# Mutations in a helical minibinder designed against UPF0235 protein DRH90_22000

Target, the bacterial UPF0235 protein DRH90_22000: MLKIDADKIGLKFNIYVQPRSSRNQVVGLHGDALKVKIKAPPVEGAANKMCIAVLAKALNVPKSAVEIVSGHSARTKRLLIQTARVDDTDKEIKRIKMAIRSLGSAQK

Starting binder, 83 residues: MFDEYDERAIALNFRLFTEKFSKEEQDRIINEIISLLREMKKKAGGDRRFRKEKRFSLDFLMDFAKKAGKYEKYEKELRELAQ

The predicted pose of the binder on its target:
């Protein structure tokens, strides 16, 4: 279900944002999108920044590596983990992919 | 180190958006974030990676300040930090 597209620019995947949650957490799927729970109200700029911060921590990558490439005003957003902003080795890219898939496999 | 300051600045930004604070409490928290950003800027020197991490939390704070009607109050300090 979760689709991770990889190319020279980086790793792309969809997220589904659930605002007004009791905690900030990346866990599970909504359809083919990684579910991201945030405490923030649905204020577009703040919600997007909270998603970036929560995802960066969950994936152990710099916040600067995480970019929303589309869906800035939508609950379903397209994310990019930029190769230029992480250690661009096969090992690190594989770790990040596995981390994304692991978060999608977690229930709740 | 840089990660410690960055994590605290993000946590305070989250609190500003998610919790109810008086105008005075907001000012205290904003000033604490500004202090953290100043320390990050000082320790980063010319390191582009750390400047970008500082910029994230600065932009986060600018979003709150605009929403709360406080941007003009802090504009000089925020502009200085953006350099």
């Amino acid at each position: 279900m979760l689709k991770i597209d990889a190319d020279k620019i980086g790793l792309k995947f969809n997220i589904y944002v659930q605002p007004r949650s009791s905690r900030n957490q990346v866990v599970g799927l909504h359809g083919d999108a990684l579910k991201v729970k945030i405490k923030a109200p649905p204020v577009e700029g703040a919600a997007n920044k909270m998603c970036i911060a929560v995802l960066a921590k969950a994936l152990n990558v710099p916040k600067s590596a995480v970019e929303i490439v589309s869906g800035h005003s939508a609950r379903t957003k397209r994310l990019l983990i930029q190769t230029a902003r992480v250690d661009d080795t096969d090992k690190e890219i594989k770790r990040i992919k596995m981390a994304i898939r692991s978060l999608g496999s977690a229930q709740k | 180190m840089f990660d410690e300051y960055d994590e605290r600045a993000i946590a305070l930004n989250f609190r500003l958006f998610t919790e109810k604070f008086s105008k005075e409490e907001q000012d205290r928290i904003i000033n604490e974030i500004i202090s953290l950003l100043r320390e990050m800027k000082k320790k980063a020197g010319g390191d582009r990676r750390f400047r970008k991490e500082k910029r994230f939390s600065l932009d986060f704070l600018m979003d709150f300040a605009k929403k709360a009607g406080k941007y003009e109050k802090y504009e000089k300090e925020l502009r200085e930090l953006a350099q």

The site comprised a helical face of the target, including Ala46, Lys49, Met50, Ile52, Ala53 and Val54, with Lys39 and Ala40 in a nearby loop and a second patch at Pro62, Lys63 and Ser64. The binder met it with helices 1 and 3. All structures and effects reported here were computed, and none was measured.

## The polar patch around target Lys63 and Ser64

Relative to the starting design, the first running best, the F17R/E53Q variant greatly reduced predicted binding. Binder Phe17 had rested on target Ala46 and Met50. Binder Glu53 had formed a salt bridge with target Lys63 and hydrogen bonds to Ser64 and the backbone of both residues. The variant had no reliable pose, so its contacts were unknown. Either a charge on the nonpolar patch or the neutralized carboxylate could have been responsible.

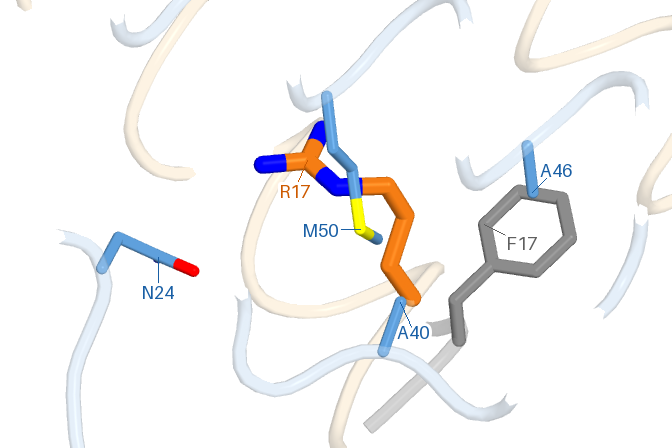
F17R overlaid on the earlier pose near target Ala46 and Met50, with the old side chain gray, the new one orange and target residues blue. Dashes in these pictures mark polar contacts in a single prediction; some don't hold up in repeat predictions, and the text doesn't count them.

In silico, R48T/E53D sharply lowered affinity for the target. Binder Arg48 had made no lasting target contact, and no binding mode could be assigned after the mutations. Aspartate kept the charge of Glu53 but was one methylene shorter, perhaps too short for its hydrogen bonds, although R48T could also have contributed.

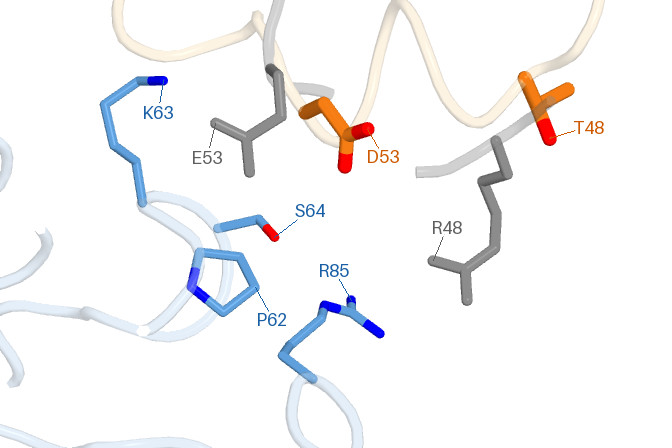
E53D and R48T overlaid on the earlier pose near target Pro62, Lys63, Ser64 and Arg85.

The E53R/F56N variant was predicted to bind the target much worse. Binder Phe56 had lain against target Lys49, Ile52, Ala53 and Lys63, and a small polar asparagine would cover little of that surface. Arginine at 53 also brought positive charge toward target Lys63. The complex became uncertain, and the two effects could not be separated.

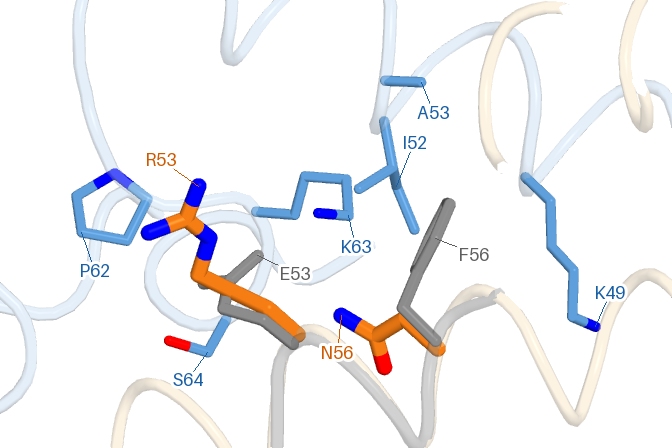
F56N and E53R overlaid on the earlier pose near target Lys49, Ile52, Ala53 and Lys63.

## Helix 2 and the helix 3 contact with target Lys63

With K43L, the modelled interface was better than that of the running best, and the mutation was carried forward. Neither lysine nor leucine at this helix 2 position touched the target consistently. Elsewhere, binder Glu53 gained contact with target Pro62, while binder Phe14 lost contact with target Val54. Leucine may have steadied the helical bundle, but the contacts did not explain the gain.

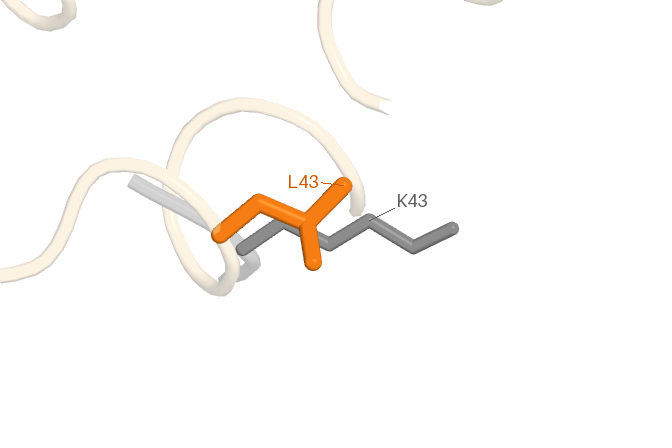
K43L, with no target residue close enough to be drawn.

Placed in the running best, E53K appeared strongly unfavorable to predicted binding. The position could no longer be modelled reliably against the target. This single mutation replaced a hydrogen-bond acceptor with a donor and set a positive charge beside target Lys63, probably disrupting both the salt bridge and the backbone hydrogen bonds.

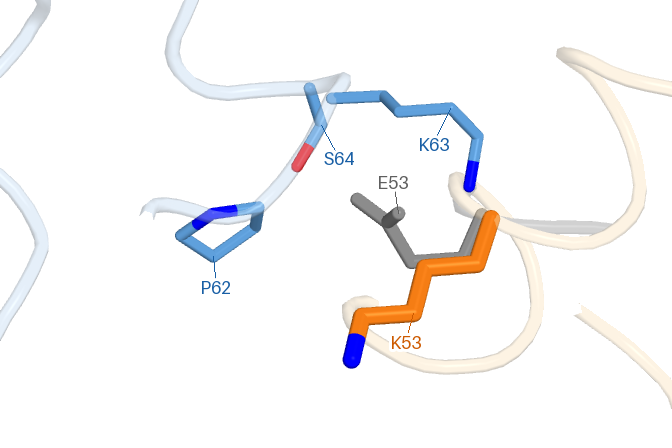
E53K overlaid on the earlier pose near target Pro62, Lys63 and Ser64.

## The target's helical face and its borders

The F14Q/T18M variant greatly weakened predicted binding relative to the running best. On helix 1, binder Phe14 had contacted target Met50, and binder Thr18 had contacted target Ala40. No dependable pose remained. Glutamine may have been too polar for the methionine surface, or the longer residue at 18 may have crowded the loop.

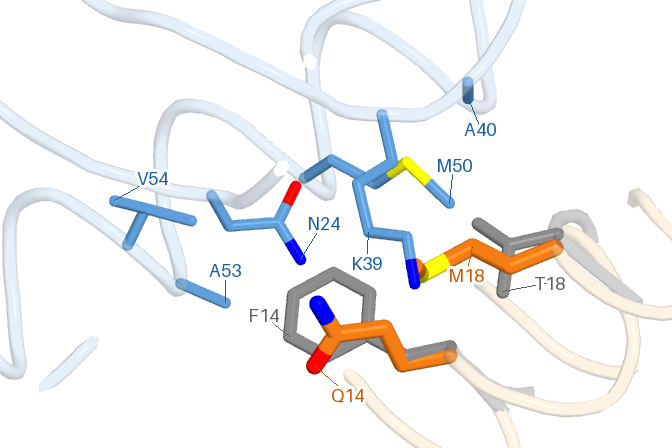
F14Q and T18M overlaid on the earlier pose near target Lys39, Ala40, Met50 and Val54.

Computationally, R49Y/F60M raised affinity, and this variant became the running best. Binder Arg49 had only grazed target Pro62, whereas Tyr49 packed against it. Binder Met60 kept the contacts of Phe60 with target Lys49 and Met50, and binder Phe14 regained target Val54. Aromatic rings pair well with proline, which offered a plausible explanation, but neither mutation was tested alone.

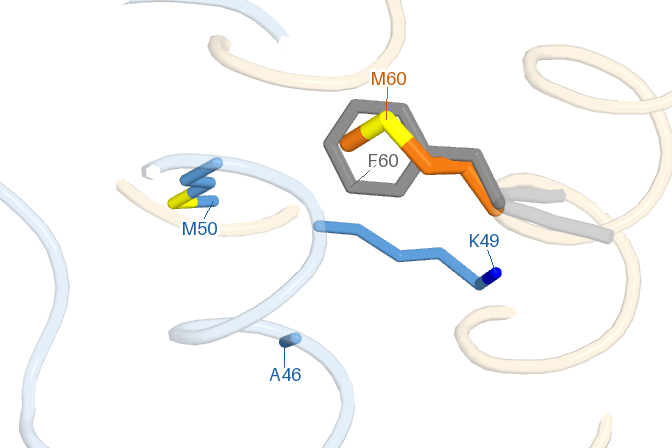
F60M beside target Ala46, Lys49 and Met50.

The F17D/F56W variant was expected to bind far more weakly, and its placement on the target was unresolved. Aspartate removed the binder ring that had covered target Ala46 and Met50. Tryptophan at 56 stayed aromatic but may have been too bulky for the space among target Lys49, Ile52, Ala53 and Lys63.

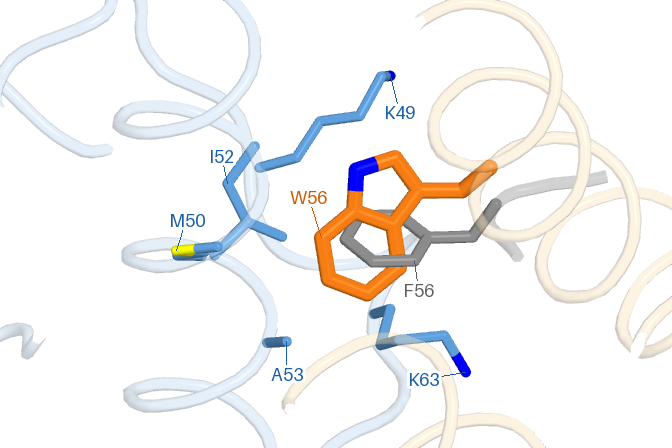
F56W overlaid on the earlier pose near target Lys49, Ile52, Ala53 and Lys63.

## The side chains surrounding target Lys63

For D6E/E53R, the predicted interface was far poorer than that of the running best. Binder Asp6 and Glu53 had both formed salt bridges with target Lys63, and no trustworthy contacts were obtained for their replacements. D6E preserved the charge, so the reversal at 53 was the likelier cause, in keeping with E53K.

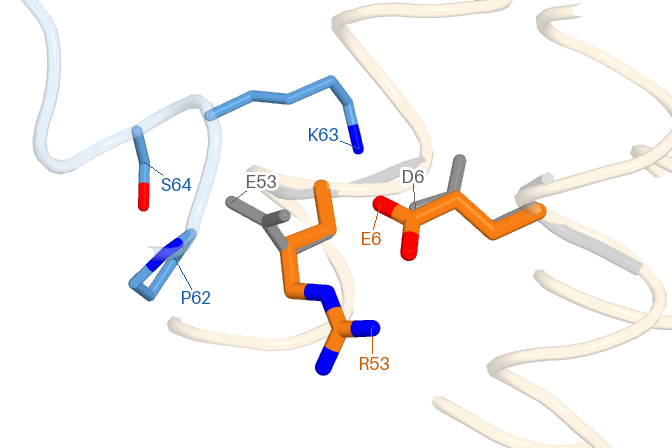
E53R and D6E overlaid on the earlier pose near target Pro62, Lys63 and Ser64.

When introduced alone, F56Y was highly unfavorable to modelled binding. Adding one hydroxyl to the binder ring was enough to leave the pose in doubt. The space beside target Ile52 and Ala53 probably offered that group neither room nor a hydrogen-bond partner. A snug, nonpolar fit would also be consistent with the asparagine and tryptophan results.

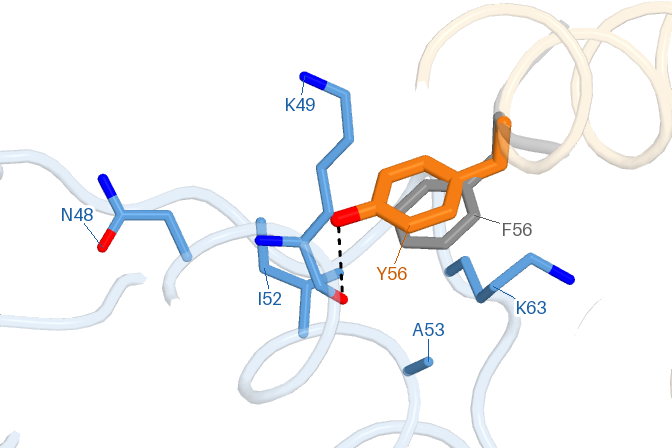
F56Y near target Asn48, Lys49, Ile52, Ala53 and Lys63.

The effect of I10H/E53Q was a large reduction in predicted binding, with no well-defined complex. Binder Ile10 had leaned on target Lys63, and the more polar histidine may have suited the lysine's hydrocarbon stem less well. Glutamine at 53 kept the length of glutamate but again gave up the salt bridge.

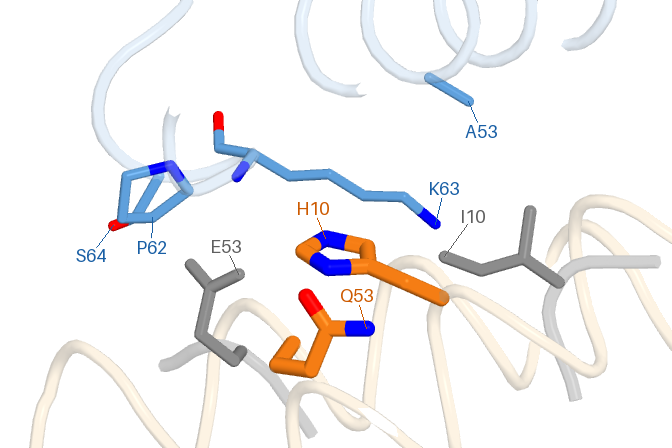
E53Q and I10H near target Ala53, Pro62, Lys63 and Ser64.

In silico, D6S/F56W lowered affinity substantially. Serine could not reproduce the salt bridge from binder Asp6 to target Lys63, and tryptophan again enlarged the ring at 56. The pose was unreliable, as in the other F56W variant, which suggested crowding without isolating it.

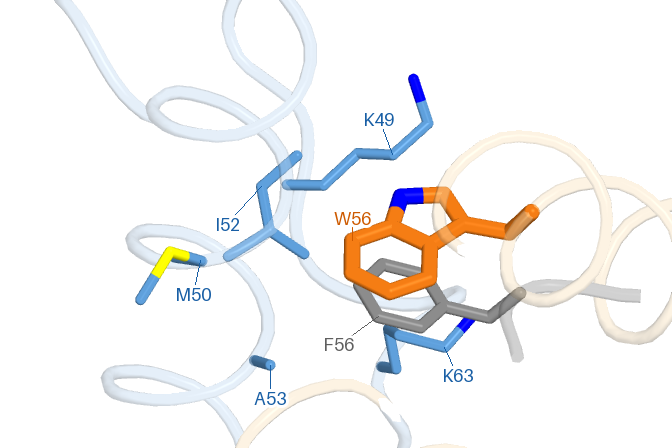
F56W near target Lys49, Met50, Ile52, Ala53 and Lys63.

The I10M/L78F variant was predicted to bind much better and became the running best. Binder Met10 contacted target Lys63 as isoleucine had, and position 78 on helix 4 remained without steady target contact. Binder Glu53 added packing against Lys63, while binder Phe17 lost target Met50 and binder Phe56 lost target Ala53. A flexible methionine might have fitted the lysine better, or Phe78 might have firmed the binder's core. These small contact changes did not account for the size of the gain.

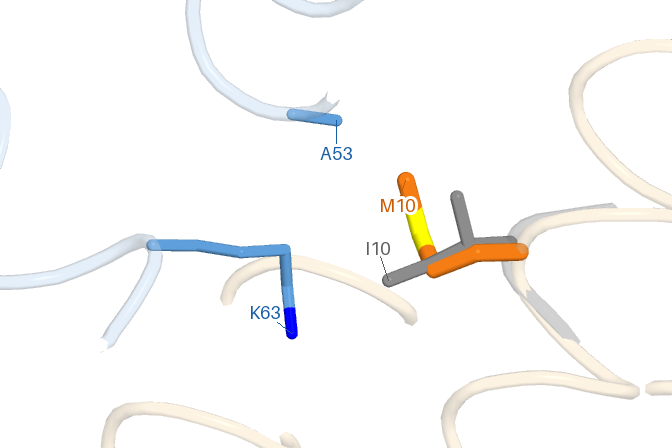
I10M beside target Ala53 and Lys63.

## The flank near target Pro62 and Arg85

The computed interface for Y49K/E53D was much worse than that of the running best. Binder Tyr49 had packed against target Pro62 and Arg85, whereas lysine kept only Pro62. Binder Asp53 retained the salt bridge with target Lys63 but lost the packing and all the hydrogen bonds of Glu53. Binder Phe14 also lost target Val54. The contacts suggested that reach mattered at 53 as well as charge, although Y49K may have shared in the decline.

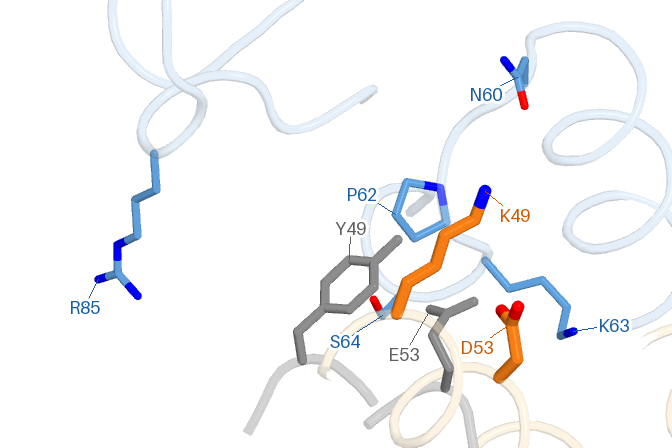
E53D and Y49K near target Pro62, Lys63, Ser64 and Arg85.

Added to the running best, K52E/S57K appeared very unfavorable to predicted binding. Binder Lys52 and Ser57 had only brushed target Ser64 and Lys63, respectively, yet the variant yielded no credible pose. Lysine at 57 may have crowded or repelled target Lys63, but the slight original contacts left the cause open.

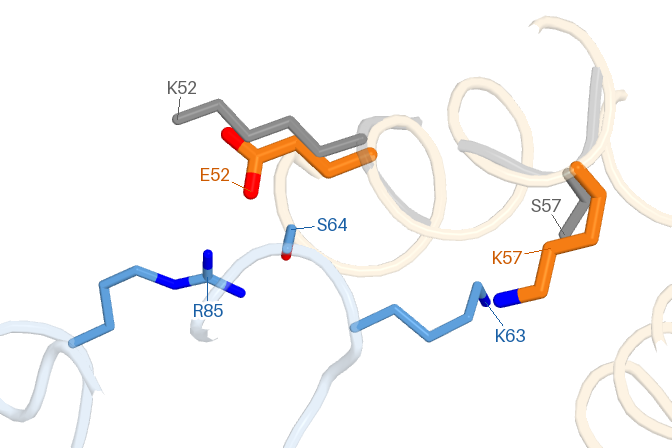
K52E and S57K overlaid on the earlier pose near target Lys63, Ser64 and Arg85.

## The patch around target Met50

Relative to the running best, F14M reduced predicted binding. Binder Phe14 had by then spanned target Asn24, Met50, Ala53 and Val54, whereas methionine reached only Met50. Hydrophobicity alone seemed insufficient, probably because a narrow chain covered less of this patch than a flat ring.

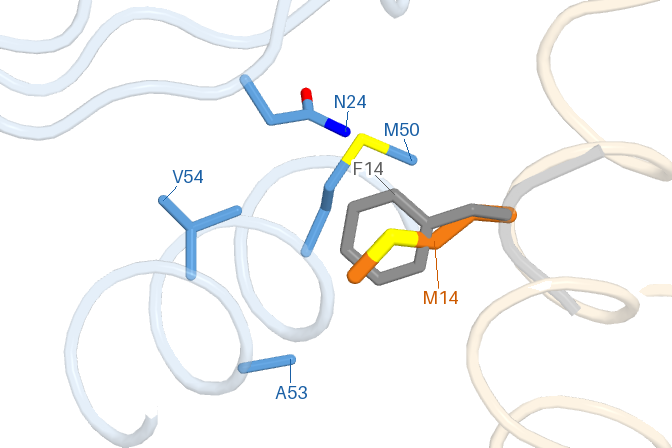
F14M near target Asn24, Met50, Ala53 and Val54.

## The binder and its site

The best design overall was the I10M/L78F variant, which also carried K43L, R49Y and F60M. Its predicted binding was far better than that of the starting design, and its interface was modelled with confidence.

Final binder: MFDEYDERAMALNFRLFTEKFSKEEQDRIINEIISLLREMKKLAGGDRYFRKEKRFSLDMLMDFAKKAGKYEKYEKEFRELAQ

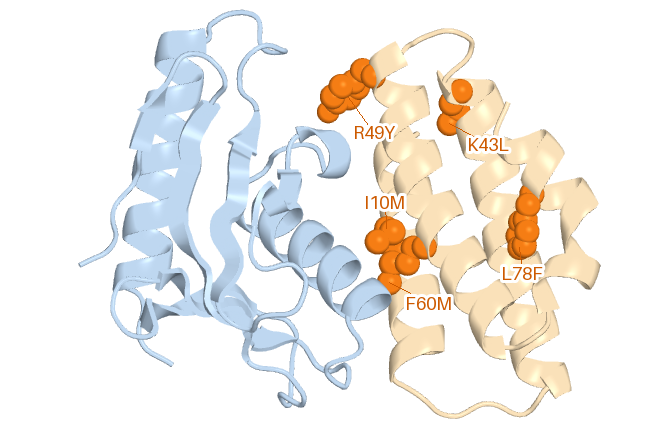
The final complex, with the target pale blue, the binder pale orange and side chains that differ from the start as orange spheres.

The predictions favored a binder that surrounded target Lys63. Glutamate at binder position 53 supplied both the charge and the reach to engage that lysine, Ser64 and their backbone. Binder Asp6 added a second salt bridge, and Met10 supplied nonpolar packing. Phenylalanine was preferred at binder position 56, against target Lys49, Ile52 and Lys63, and at 14, across the Met50 patch.

Around these, binder Phe17 covered target Ala46, Thr18 met the Lys39–Ala40 loop, and Tyr49 lay on Pro62 and Arg85. Binder Met60 and Asp63 engaged target Lys49 through packing and a salt bridge. None of these positions was tested singly. Hydrophobic residues at binder positions 43 and 78 accompanied gains without steady target contact.

The predictions argued most directly against lysine at binder position 53, tyrosine at 56 and methionine at 14. Paired mutations also cautioned against a shorter or neutral residue at 53, tryptophan or asparagine at 56, charge at 17, and lysine at 57.